# Tuning a minibinder against a Desulfurobacteriaceae nucleoside-triphosphatase

The binder covers a patch of this nucleoside-triphosphatase where arginines and lysines surround a small nonpolar area. It is a 70-residue minibinder that presents its second and third helices and the loop between them.

Target sequence: MKIALTGRPGIGKTTCVKRAVSLLSVPAVGFWTEEIRKNGRRWGFKVVRTDGKEALLASVEGRSPYKVGRYKVFVREFEAFLFPFLNSALNPTSVAVIDEIGKMELLSRRFARFVEQLILSEGPALVTIPQKDVHPLVAQIRSSGRFKVITVTLQNRDKLPEKIVNLLEGRDGEEGAEKP

Starting binder: MLEELKEYFKKQAEIFVEKGIMKNVNEFLDFVEEKLEENGYDVDPDDDIVDVFEILEKEFKKLLYEKKNQ

All structures here are predicted, and every binding verdict is computed from them rather than measured. Each candidate is built on and compared with the reference, the best design so far. Residues belong to the binder unless marked as the target's.

## P45M + E57R

This candidate's predicted affinity is far lower than the reference's. In the reference, loop residue P45 rests against target F45, Y71 and M104, while E57 in helix 3 pairs with target K67 and K72. Methionine gives up proline's rigidity and arginine faces like charges, so either could explain why no reliable binding pose emerges.

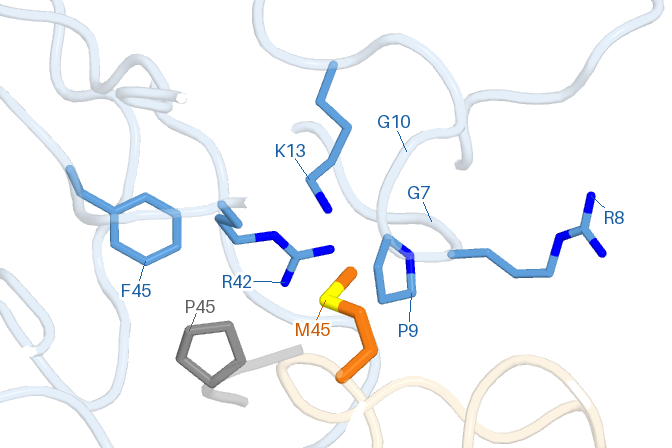
P45M overlaid on the earlier pose near target P9, R42 and F45, with the old side chain gray, the new one orange and target residues blue. Throughout, dashed lines are the polar contacts of just the one model drawn; only those that persist from model to model count as bonds in the text.

## L29Y + E34Y

Predicted binding strength holds about steady, and the reference stays. In helix 2, Y29 lies against target R70 as leucine did, and position 34 still only grazes target R41. New contacts from N26 and E33 to target R70 may offset those lost between E54 and target G69, and between E57 and target K72.

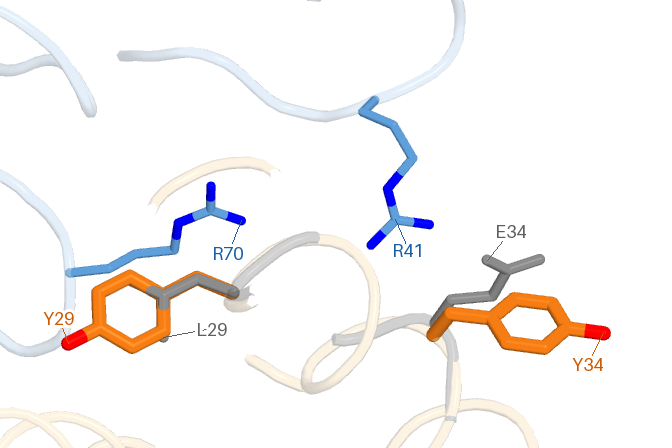
L29Y + E34Y with target R41 and R70.

## D30R + D44N + P45A

The modelled effect is a large drop in binding, with no dependable pose. D30 in helix 2 had a salt bridge to target R70, which arginine would probably repel. In the loop, D44 had touched target P9, and alanine offers the nonpolar patch less than P45 did. The individual effects cannot be separated.

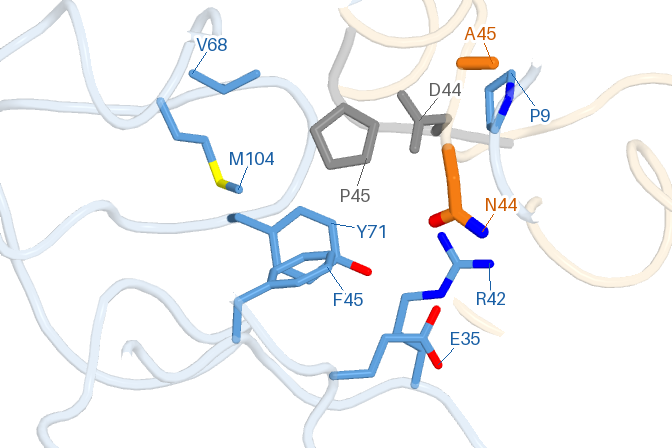
P45A and D44N overlaid on the earlier pose near target P9, F45, Y71 and M104.

## E34D + D46N + V50T

Carrying these substitutions, the binder is expected to attach more firmly, and it becomes the reference. D34 forms a salt bridge with target R41, which glutamate hardly reached. Loop residue D46 sat near the like charge of target E100; neutral N46 hydrogen-bonds to it instead, keeping the bond to the target's K103 backbone and the contact with its P130.

In helix 3, T50 retains valine's contact with target G69, adds target V68 and hydrogen-bonds to target K103. Each change looks helpful, but none is tested alone.

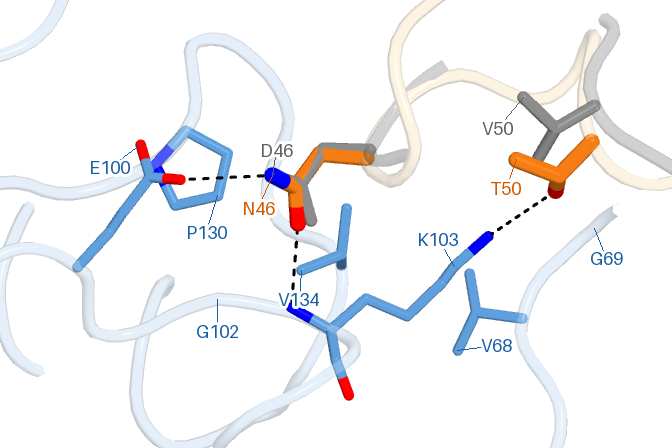
D46N and V50T with target V68, G69, E100, K103 and P130.

## D42Q + E57V

The prediction here is a decrease in binding. Loop residue D42 lay against target P9, whereas glutamine only brushes target P9 and G10. Valine cannot keep E57's salt bridge to target K72, and T50 loses touch with target G69. Shedding acids beside a basic surface plausibly contributes.

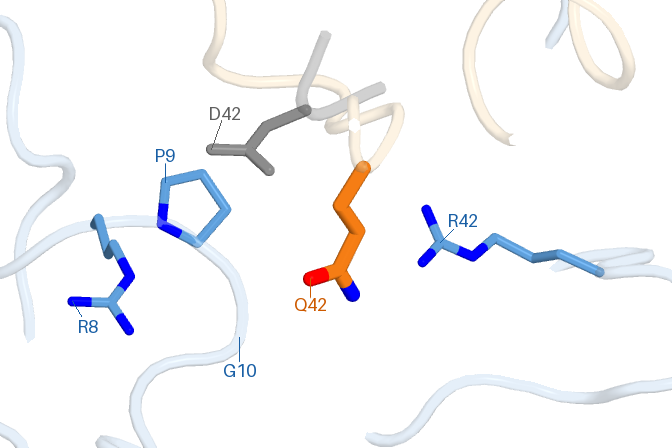
D42Q with target R8, P9, G10 and R42.

## D42Y + D44Q + T50V

This candidate loses much of its predicted affinity. Y42 and Q44 both maintain contact with target P9, and the tyrosine also reaches target G10. V50 keeps target G69 but gives up target V68 and the hydrogen bond to target K103. Those losses and the reduced negative charge may matter, though the contacts do not fully explain so large a fall.

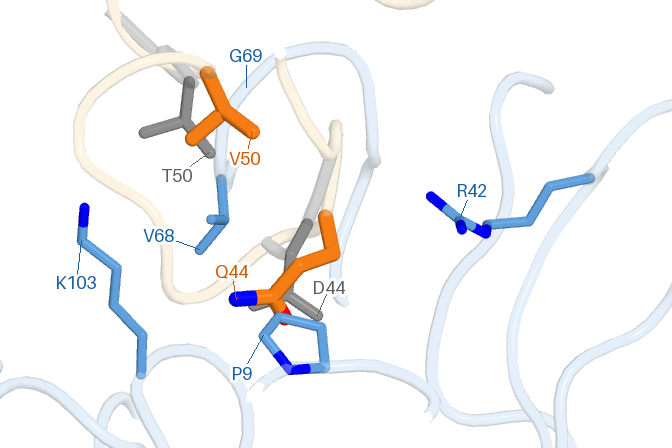
T50V and D44Q with target P9, V68, G69 and K103.

## D48S + T50I

Computed affinity is about the same, so the reference is unchanged. Loop position 48 skims target K132 with either side chain. I50 preserves the contacts with target V68 and G69 but cannot hydrogen-bond to target K103, which now pairs with the binder's D51. Threonine's hydroxyl thus seems dispensable, at least when that lysine finds another partner.

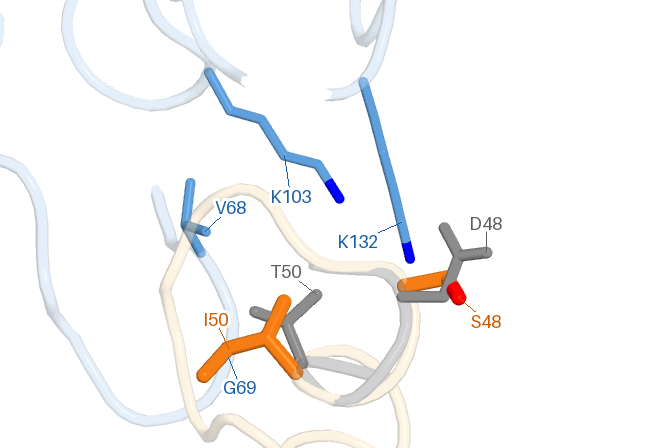
T50I + D48S with target V68, G69, K103 and K132.

## D30M + E57D

Predicted binding strength shrinks sharply. D30 had salt bridges to target R41 and R70 and a backbone hydrogen bond to the former; methionine merely leans on target R41. The shorter D57 switches from target K72 to target K67.

Despite some new contacts elsewhere, N26 and F53 lose their hold on target R70, and V43 its bond to target R42. Removing the acid between the arginines is the likelier cause, though it is not isolated.

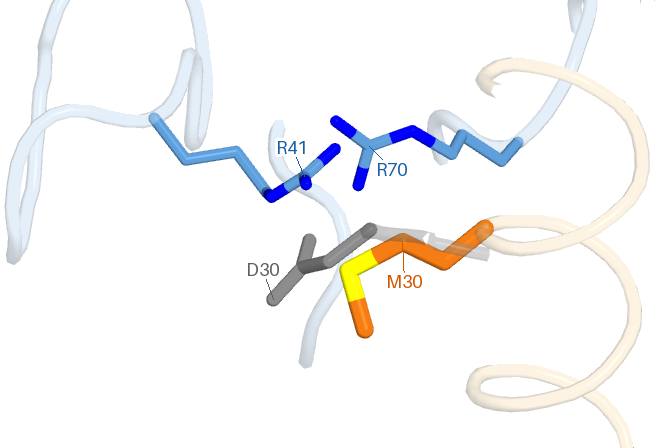
D30M with target R41 and R70.

## L29I + D30N + N46H

Modelled binding is greatly reduced, and the binder has no well-defined placement. Asparagine lacks the charge D30 offered target R41 and R70, and isoleucine reshapes the L29 contact with target R70. Histidine may be too bulky for the space N46 fills between target E100, K103 and P130.

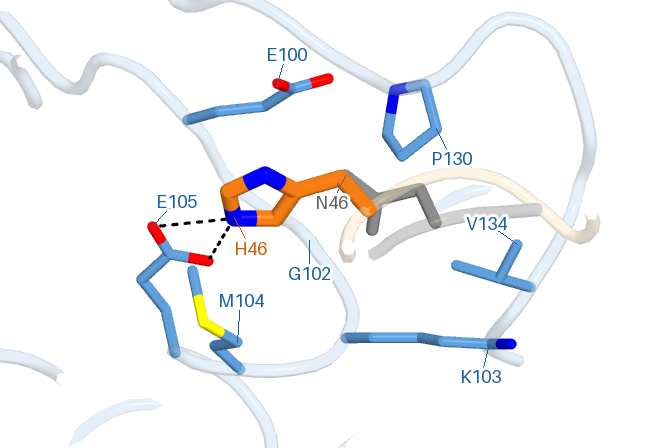
N46H with target E100, K103, M104 and P130.

## N46R + T50D + F53V

With this set, the binder should attach far less firmly according to the prediction, which settles on no trustworthy pose. Arginine might complement target E100, but it is much longer than N46. D50 brings charge to where threonine met target V68 and G69. In helix 3, valine removes the F53 ring that covered target G69 and R70.

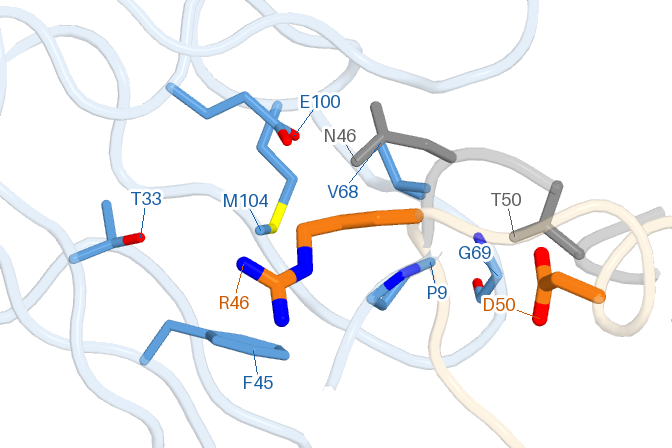
N46R and T50D with target F45, V68, G69, E100 and M104.

## E33N + D42Q + P45G

The computed change is a steep decrease, leaving the pose uncertain. In helix 2, E33 gives up the charge behind its salt bridge to target R70, while the D42 contact with target P9 is altered. Glycine removes the ring facing target F45, Y71 and M104 and probably loosens the loop.

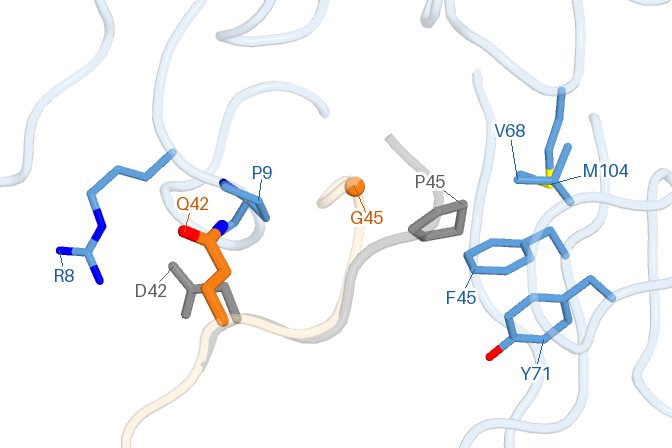
P45G and D42Q overlaid on the earlier pose near target P9, F45, Y71 and M104.

## D42Q + V43P

This candidate loses predicted affinity. Q42 only lightly touches target P9 and R42, where aspartate sat against target P9. Its loop neighbor P43 retains valine's backbone hydrogen bond to target R42. Every candidate containing D42Q has fallen behind, which casts suspicion on it, although it always has company.

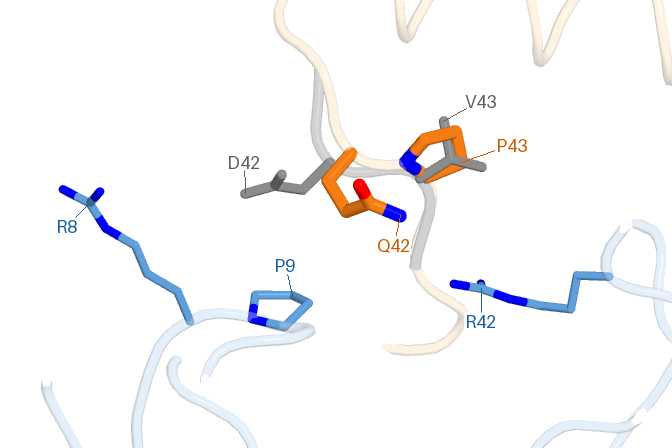
D42Q + V43P with target R8, P9 and R42.

## D34P + N46Y

Predicted affinity is far lower, and no convincing complex is found. Proline removes D34's salt bridge to target R41 and may distort helix 2. Tyrosine probably crowds the site where N46 bonds to target E100 and K103.

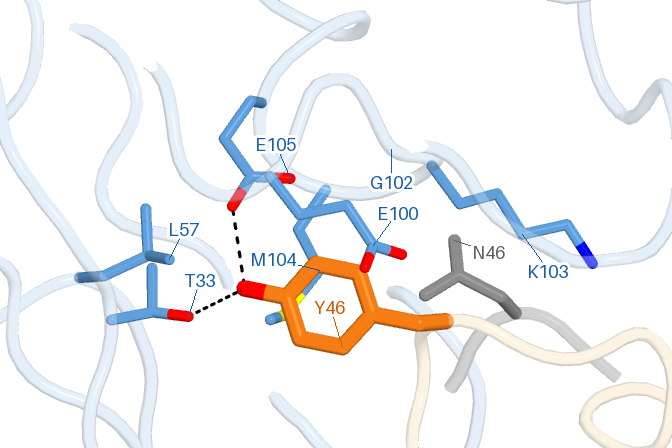
N46Y with target E100, G102, K103 and M104.

## D44T + D47S

Modelled binding strength grows, making this the new reference. Loop residue D47 only skirted target K103 and K132, whereas S47 makes a backbone hydrogen bond to target K103. T44 just grazes target P9 and R42, loosening aspartate's contact with the proline, and V43 loses its bond to target R42.

The loop may be settling more favorably against target K103, but neither substitution can take sole credit. Apparently not every acid helps on this basic surface.

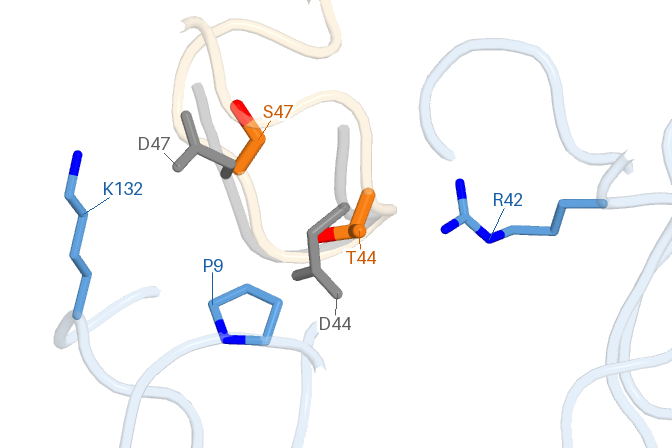
D44T + D47S with target P9, R42 and K132.

## L29V + P45F + N46V

Binding is predicted to be much weaker, with no reliable docking arrangement. V29 has less reach toward target R70 than leucine. Phenylalanine is nonpolar like P45, but may not fit against target F45, Y71 and M104. V46 cannot reproduce asparagine's side-chain hydrogen bonding near target E100 and K103.

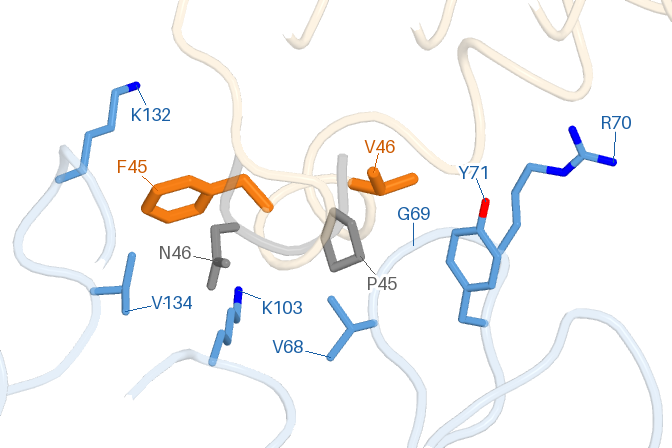
P45F and N46V with target V68, Y71, K103 and K132.

## What this target wants from a binder

The best design carries E34D + D44T + D46N + D47S + V50T. It has a confidently modelled interface and is predicted to bind far better than the start.

Final binder: MLEELKEYFKKQAEIFVEKGIMKNVNEFLDFVEDKLEENGYDVTPNSDITDVFEILEKEFKKLLYEKKNQ

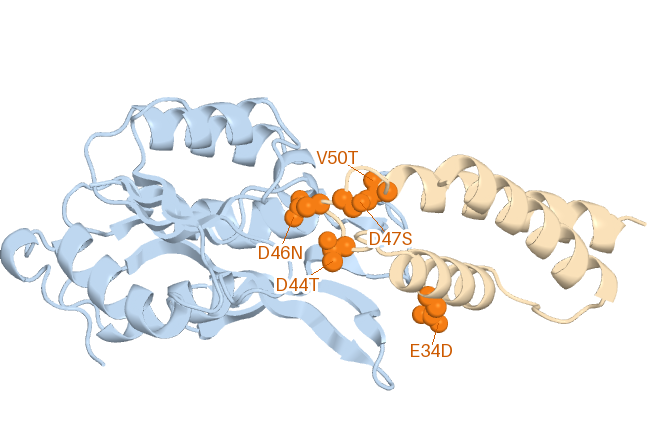
The final complex, with the target pale blue, the binder pale orange and the substituted side chains as orange spheres.

The predictions favor acids at 30, 33 and 34 facing target R41 and R70, and glutamate at 57 for target K72. In the loop, they favor proline at 45 against target F45, Y71 and M104, and a compact, neutral hydrogen-bonding residue at 46 beside target E100. T44 and S47 work as a pair, and in that design D48 forms a salt bridge with target K132.

Along helix 3, the models favor threonine or isoleucine at 50 against target V68 and G69, with F53 and E54 also covering the glycine. Position 29 appears to accept leucine or tyrosine against target R70.

The changes to avoid are replacing P45 or D42, putting bulky or nonpolar residues at 46, and neutralizing or reversing the charge at 30 or 57. Each appears only in combination with other substitutions, so these cautions are inferred from recurring predicted losses.